# Substitutions in a nanobody against a DNA breaking-rejoining protein

The target was a DNA breaking-rejoining protein from Janthinobacterium, or possibly one domain of it, and the binder was a 118-residue nanobody. All structures and binding effects described here were inferred by computation rather than measured.

Target sequence: MLHRHLPIRASLLLAALAFGTPAWSADPVHKESVALTANKAAHRVTGKIKGYATAEYTLTGKAGQTLSVKLKTNQSSNYFNIRQAGQDDALFVGSSNGNTFQAKLPADGEYTVQVYLMRNAARRNAVASYTLEMGLRD

Starting nanobody: QVQLVESGGGLVQAGGSLRLSCAASGFGISRRTLAWFRRAPGKEREFVAAINASASLTFYTDSVKGRFTISRDHAKNTVSLQMNSLRPEDTAVYYCATMDLRIREYYWGQGTRVTVSA

This is the structural model for those sequences.
């Protein structure tokens, strides 16, 4: 009775369905938490996105720490934005500023680095392969 | 709908200064990053400067750092670009812009022309 089948039903299905309501969200989102340690080597990830799909990398920082983010990609319309949790505004819009960010964080909390394709490439179902490098310094 | 209207362009001598202004309106404009781009004759539009909604962060292309200052006034929904130590290579049409994050497209103003004479 206990360990039969409830854990799989409860854990996996709720997490996937609750966050990935795919029919209404329409576009897939890859989500990943990144643990950055201040003043350590940059954290590097590789990834692929197609069309309107996005990849989101969530990290925690403190006010005054310098966050560095750099995107290398094979697709000229591939950029990243940075959002602060609880804010609608983007701290950084890569399509305006380029694929390198380095600035002091304005507040303690969670920040999300969102990797995406601009609309002209997204609607053509373009594929971007990228390397994202993230670092934090005191 | 978003509307962006630039003003303040004109003819100025090298070494001089100009202040551009952009009147911004539309739903959610106070919560958007606002930017300046420019297009020099025969070139593609390029990024110049940006400021986030809270005005806590500003960004500049390397060629204008230390010479240009972006600022915004939330009460007036304006963004300004103070351009100092102007050079002939700063000659361009300057555009105010904001990105709609949902559709991943820019809204552009009509532009204001800046001509820097030697």
């Amino acid at each position: 009775m206990l360990h039969r089948h409830l854990p799989i039903r409860a854990s996996l299905l709720l997490a996937a369905l609750a966050f990935g309501t795919p029919a209404w969200s329409a576009d897939p989102v890859h989500k990943e938490s990144v643990a950055l340690t201040a003043n350590k080597a940059a954290h590097r990830v590789t990834g692929k996105i197609k069309g309107y799909a996005t990849a989101e990398y969530t990290l925690t920082g403190k006010a005054g720490q310098t966050l560095s983010v750099k995107l290398k990609t094979n697709q000229s319309s591939n950029y990243f934005n940075i959002r602060q949790a609880g804010q609608d505004d983007a701290l950084f819009v890569g399509s305006s500023n380029g694929n390198t960010f380095q600035a002091k964080l304005p507040a303690d909390g969670e920040y999300t680095v969102q990797v995406y394709l601009m609309r002209n490439a997204a609607r053509r179902n373009a594929v971007a392969s990228y390397t994202l490098e993230m670092g934090l310094r005191d | 709908q978003v509307q962006l209207v630039e003003s303040g362009g004109g003819l100025v001598q090298a070494g001089g200064s100009l202040r551009l202004s952009c009147a911004a309106s539309g739903f959610g404009i106070s919560r958007r990053t606002l930017a300046w781009f420019r297009r020099a004759p025969g070139k593609e539009r390029e990024f110049v400067a940006a400021i986030n909604a809270s005005a806590s962060l500003t960004f500049y292309t390397d060629s204008v750092k230390g010479r240009f200052t972006i600022s915004r006034d939330h009460a007036k929904n304006t963004v300004s670009l103070q351009m100092n130590s102007l050079r002939p290579e700063d000659t361009a049409v300057y555009y105010c812009a904001t990105m709609d994050l949902r559709i991943r497209e820019y809204y552009w103003g009509q532009g204001t022309r800046v001509t820097v004479s030697a």

The modelled site included the target's strand residues Leu91, Phe92 and Val93, flanked by an acidic loop (Asp88, Asp89) and a polar helical turn (Ser95 to Asn97). Tyr52, Arg83, Phe101 and the stretch from Tyr116 to Arg119 also belonged to it.

Numbering runs sequentially along each chain, without an antibody scheme, and CDR1 to CDR3 are the nanobody's variable loops. Each trial was compared with the parent sequence, meaning the best design up to that point.

## 1. S54K/F59I

The S54K/F59I mutant was predicted to bind less avidly than the parent sequence. In CDR2, a small hydroxyl side chain became a long cation, and an aromatic ring became a branched aliphatic group. Neither design could be placed reliably on the target, so contacts offered no explanation.

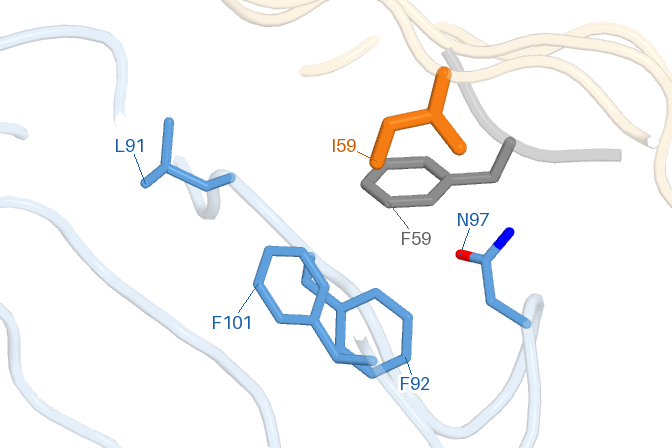
F59I is shown with target Leu91, Phe92, Asn97 and Phe101, with the old side chain gray, the new one orange and target residues blue. The close-ups each come from a single predicted structure, whose polar contacts are dashed; the description keeps to bonds found in a majority of the models.

## 2. R32Y/N52Y

Variant R32Y/N52Y was computed to lower affinity. Bulky tyrosines replaced a positive residue in CDR1 and a small amide in CDR2. The binding geometry was uncertain before and after, leaving the cause open.

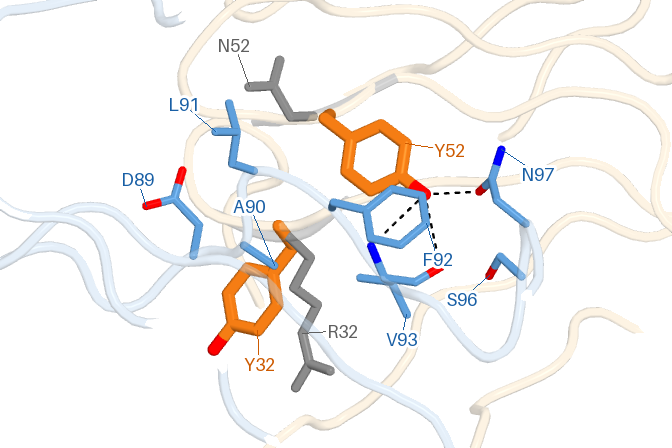
N52Y and R32Y are shown with target Asp89 through Val93, Ser96 and Asn97.

## 3. N52G/Y106E

In the model, N52G/Y106E rendered the binder less sticky toward the target. It removed a CDR2 side chain and exchanged a CDR3 aromatic ring for a carboxylate, again without a trustworthy complex to interpret.

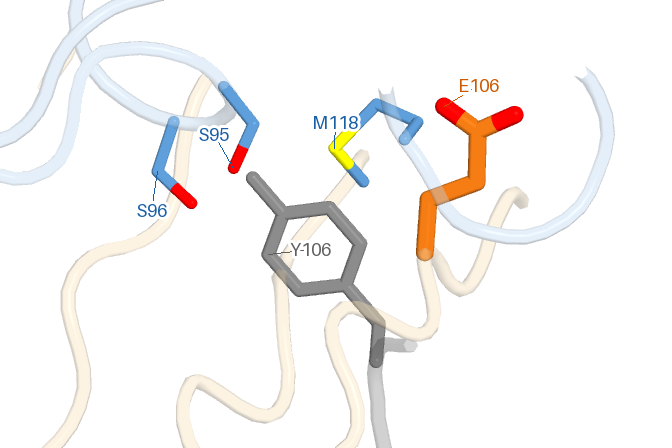
Y106E is shown with target Ser95, Ser96 and Met118.

## 4. L101F/E105K

The prediction classed L101F/E105K as affinity-reducing. Both substitutions lay in CDR3, one enlarging a hydrophobic side chain and the other reversing a charge. Where either met the target was unresolved.

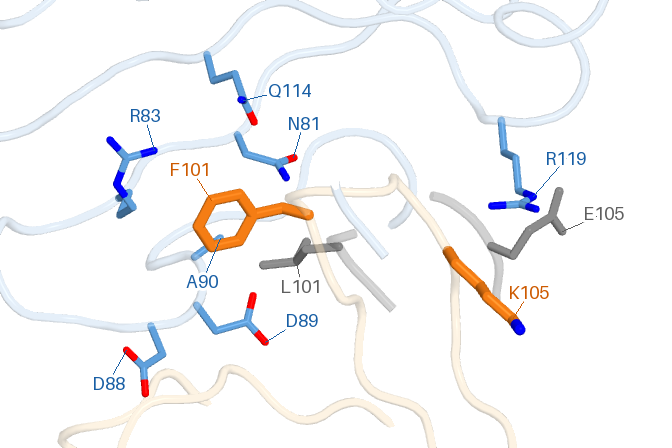
L101F and E105K are shown with target residues including Arg83, Asp88, Asp89 and Arg119.

## 5. T33D

Carrying T33D, the binder was expected to attach less firmly. This single substitution showed that aspartate was disfavored relative to threonine at this CDR1 position, although no dependable structure revealed why. The starting nanobody remained the parent sequence.

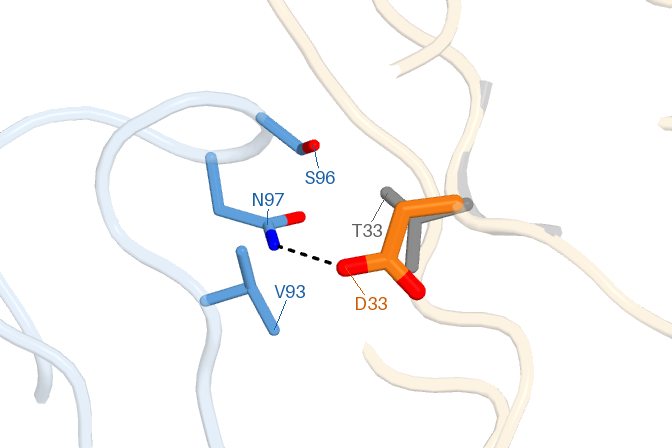
T33D is shown with target Val93, Ser96 and Asn97, with the old binder laid onto the new pose.

## 6. M99L/Y106H

The M99L/Y106H mutant was predicted to bind more avidly and became the parent sequence. The nanobody now took up a well-defined position on the target. In CDR3, Leu99 rested against target Val93 and Met118, a natural match for an aliphatic side chain. Binder His106 lay against target Ser95 and hydrogen-bonded to both Ser95 and Ser96, pairing a polar ring with a polar surface. Because the substitutions arrived together, neither could be credited alone.

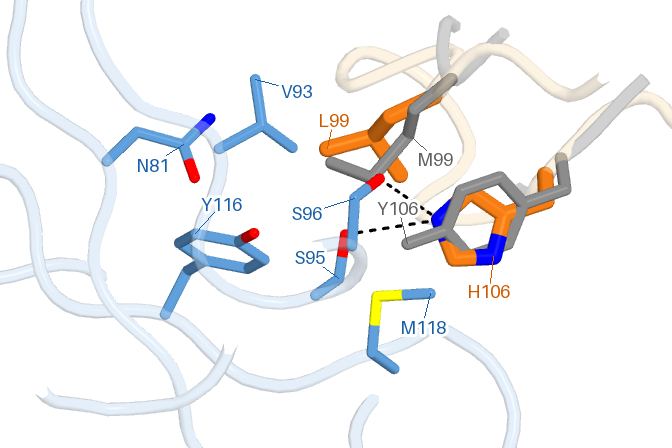
Y106H and M99L are shown with target residues including Val93, Ser95, Ser96 and Met118.

## 7. T33V/H106Y

Variant T33V/H106Y was computed to lower affinity and was set aside. Binder Thr33 had touched target Val93 and hydrogen-bonded to the backbone of Ala90. Valine contacted both residues but had no hydroxyl for that bond, and the backbone hydrogen bond from binder Ala53 to target Asp89 also disappeared.

Binder Tyr106 still hydrogen-bonded to target Ser95 and Ser96, and additionally reached Met118. The lost bonds to the acidic loop may have outweighed this extra packing.

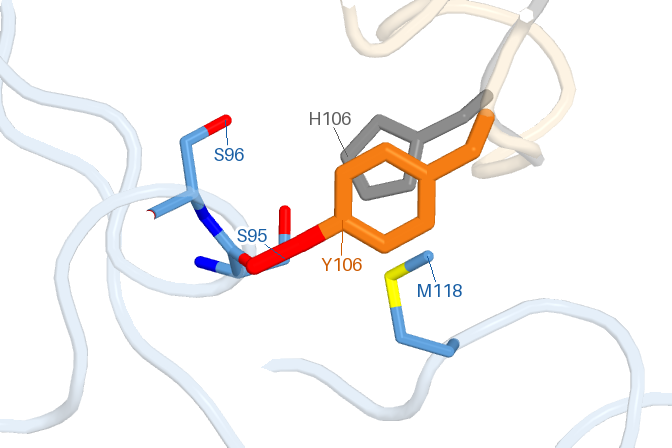
H106Y is shown with target Ser95, Ser96 and Met118.

## 8. A53P/L101H

In the model, A53P/L101H made the binder far less sticky. In the parent sequence, CDR2 Ala53 had lain against target Asp89 and bonded to it through its backbone, while CDR3 Leu101 had contacted target Tyr116. The variant had no reliable binding geometry. Proline lacks a backbone amide hydrogen and could have broken the bond to Asp89, though the more polar histidine may also have contributed.

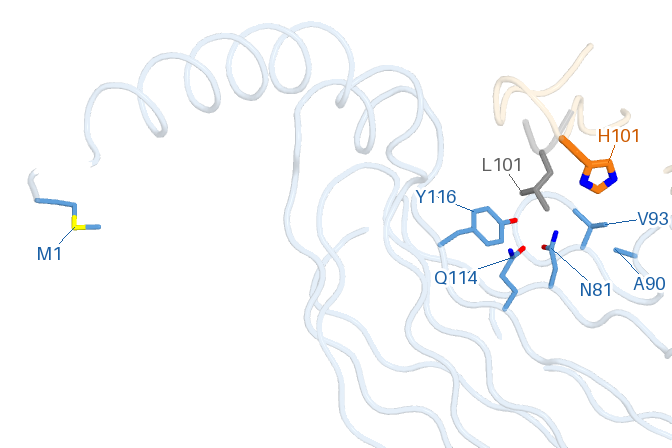
L101H is shown with target residues including Asn81, Val93, Gln114 and Tyr116.

## 9. S54T/L101G

The prediction classed S54T/L101G as strongly affinity-reducing. CDR2 Ser54 had only grazed target Asp89, whereas binder Leu101 had leaned on target Tyr116, and the variant could no longer be placed with confidence. Glycine removed the leucine side chain and perhaps loosened CDR3, but a cost from threonine's added methyl group could not be excluded.

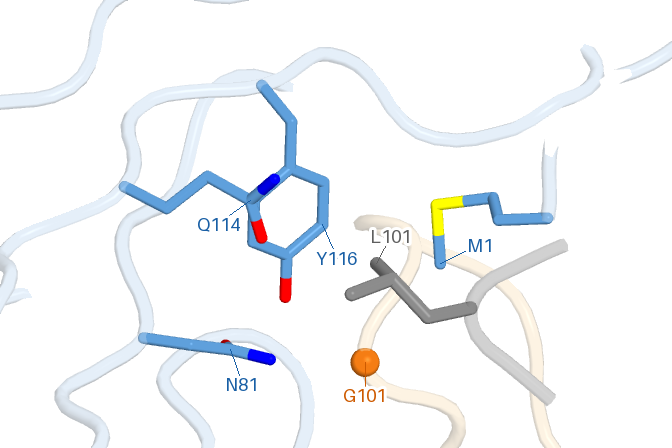
L101G is shown on the earlier design's pose, with target residues including Asn81, Gln114 and Tyr116.

## 10. A50Y/N52V

Carrying A50Y/N52V, the binder was expected to attach much less firmly. In CDR2, Ala50 had lightly brushed target Asn97, and Asn52 had sat against target Leu91. No convincing complex emerged for the variant. Tyrosine may have been too large for the alanine's space, or branched valine a poor replacement for asparagine.

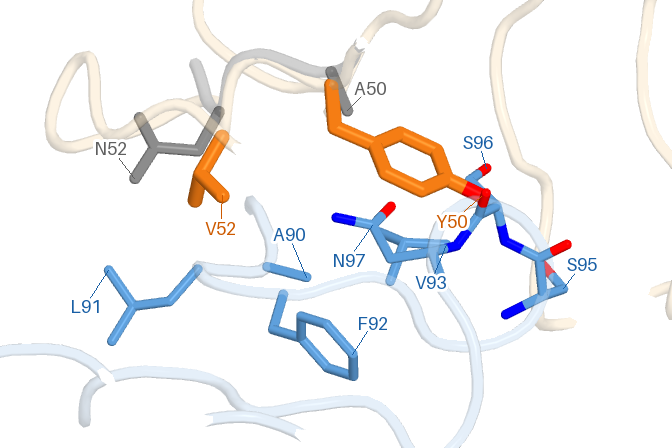
A50Y and N52V are shown on the earlier design's pose, with target residues including Leu91, Phe92 and Asn97.

## 11. T33S

The T33S mutant was predicted to bind far more avidly and became the parent sequence. Binder Ser33 kept the hydrogen bond to the backbone of target Ala90, gave up threonine's packing against Val93, and gained a hydrogen bond to Asp89.

Removing the methyl group plausibly let the hydroxyl settle closer to the acidic loop. A preference for a small, neutral hydrogen-bond donor also fitted the earlier trials, since valine offered no hydroxyl and aspartate would have brought a like charge toward that loop.

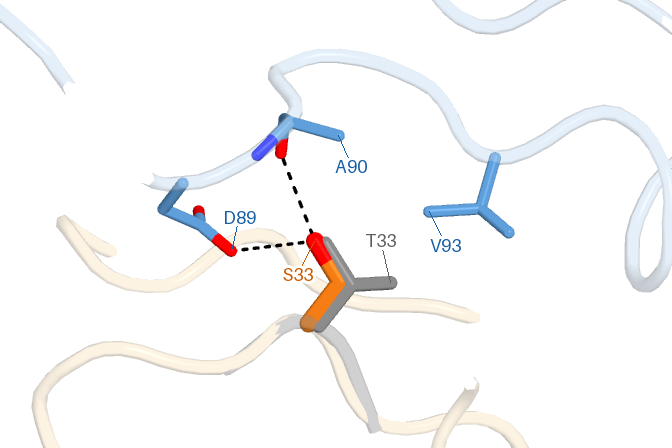
T33S is shown with target Asp89, Ala90 and Val93.

## 12. R31Q/L99Y

Variant R31Q/L99Y was computed to lower affinity and was not kept. CDR1 Arg31 had formed a salt bridge with target Asp88, whereas neutral glutamine only skimmed Asp89. Binder Tyr99 retained leucine's contacts with target Val93 and Met118 and added Tyr116.

Elsewhere, binder Ser56 gained contact with target Pro106, but binder Leu101 left target Tyr116, and the hydrogen bonds from binder Ala53 to target Asp89 and binder His106 to target Ser95 were lost. Either the missing charge or rearrangement around the larger ring could have explained the decline.

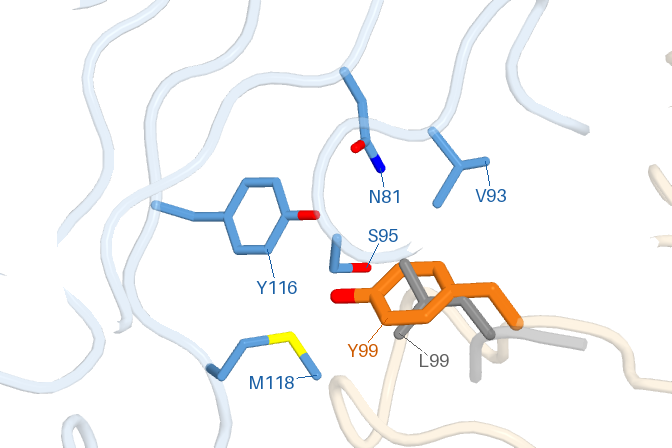
L99Y is shown with target Asn81, Val93, Ser95, Tyr116 and Met118.

## 13. R104K

In the model, R104K rendered the binder far less sticky. CDR3 Arg104 had hydrogen-bonded to the backbones of target Tyr52 and Leu117 while nestling against Tyr52, Tyr116, Met118 and Arg119. Lysine kept the last three contacts and a backbone-to-backbone bond with Arg119, but lost the other hydrogen bonds and the packing against Tyr52. Binder Leu101 also parted from target Tyr116.

Positive charge was therefore not enough. Arginine's flat guanidinium group can donate hydrogen bonds to several separated acceptors, an arrangement that lysine's single amine probably could not reproduce.

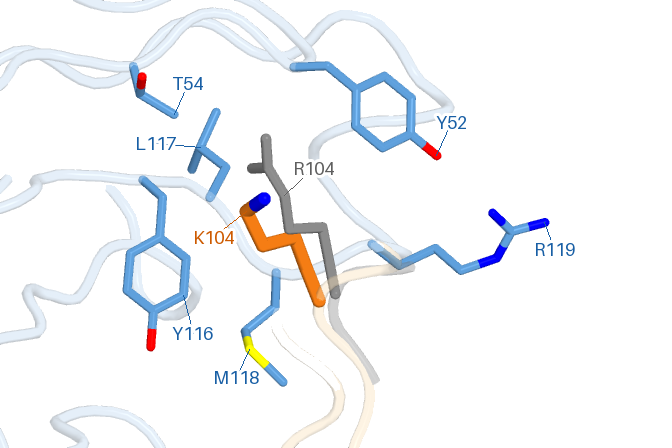
R104K is shown with target Tyr52, Thr54 and Tyr116 through Arg119.

## 14. L101G/R104Y

The prediction classed L101G/R104Y as strongly affinity-reducing. CDR3 gave up both the leucine that had met target Tyr116 and the arginine that had bridged the backbones of target Tyr52 and Leu117, and the binder's placement became uncertain. Losing arginine was a likely cause, given the lysine result, but glycine may have added to the damage.

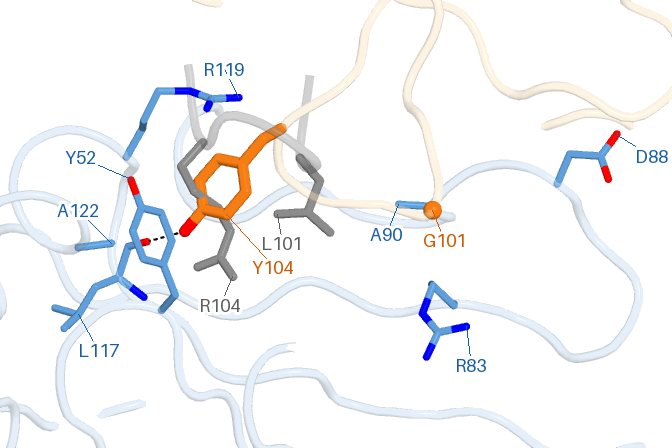
R104Y and L101G are shown with target residues including Tyr52, Arg83, Leu117 and Arg119.

## 15. L34M/L101E

Carrying L34M/L101E, the binder was expected to attach more firmly, and it became the parent sequence. Binder Glu101 traded leucine's contact with target Tyr116 for a salt bridge with Arg83. The gain came despite losing the hydrogen bonds from binder Ala53 to target Asp89 and binder His106 to target Ser95.

CDR1 position 34 made no consistent target contact as either leucine or methionine. The new charge pair was thus the more obvious explanation, although methionine could have acted indirectly through the nanobody's fold.

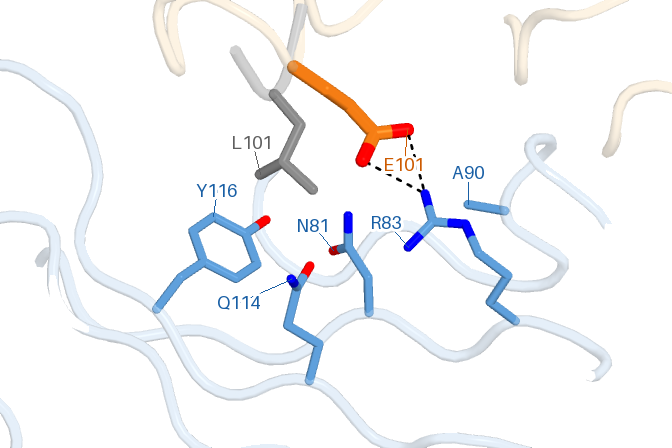
L101E is shown with target Asn81, Arg83, Ala90, Gln114 and Tyr116.

## 16. S30N/E101W

The S30N/E101W mutant was predicted to bind far less avidly than the parent sequence. Binder Trp101 lay against target Thr54 and Tyr116 but forfeited the salt bridge to Arg83. In CDR1, Asn30 lost serine's marginal contact with target Asp89. Aromatic packing apparently failed to make up for the charge pair, though the two substitutions were not tested separately.

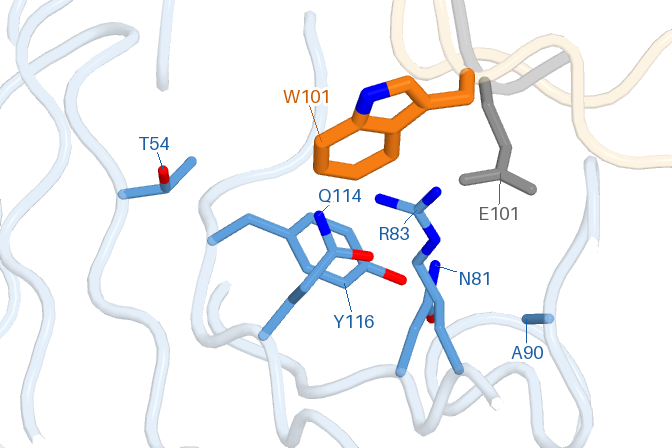
E101W is shown with target residues including Thr54, Arg83 and Tyr116.

## The resulting design

The best design came from trial 15 and carried T33S/L34M/M99L/L101E/Y106H. It was predicted to bind far better than the starting nanobody, with a confidently modelled interface.

Final sequence: QVQLVESGGGLVQAGGSLRLSCAASGFGISRRSMAWFRRAPGKEREFVAAINASASLTFYTDSVKGRFTISRDHAKNTVSLQMNSLRPEDTAVYYCATLDERIREHYWGQGTRVTVSA

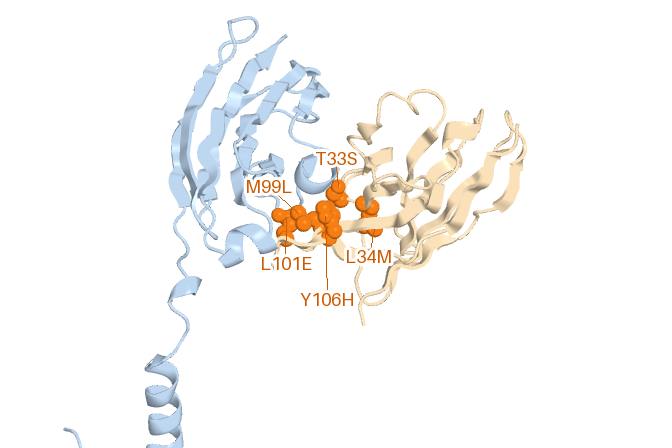
The whole final complex is shown with the target pale blue, the binder pale orange and the side chains that differ from the start as orange spheres.

## What this target wants from a binder

The predictions most clearly favored arginine at binder position 104, bonding to the target backbone, and serine at 33, offering a small hydroxyl to the acidic loop. Single substitutions supported both. Paired substitutions favored leucine at 99 against target Val93 and Met118, histidine at 106 beside target Ser95 and Ser96, and glutamate at 101 opposite target Arg83.

The final model also paired binder Arg31 with target Asp88 and binder Glu105 with target Arg119. Hydrophobic CDR2 residues Leu57 and Phe59 together covered target Leu91, Phe92 and Phe101, while framework Phe37 and Phe47 met the target's helical turn.

The predictions argued against lysine at binder position 104 and aspartate at 33. Less conclusively, because they came in pairs, they disfavored glycine or aromatic rings at 101, tyrosine at 50, proline at 53, and replacing Arg31 or Asn52. Overall, they tended to favor matched charges and well-placed hydrogen-bond donors over added bulk.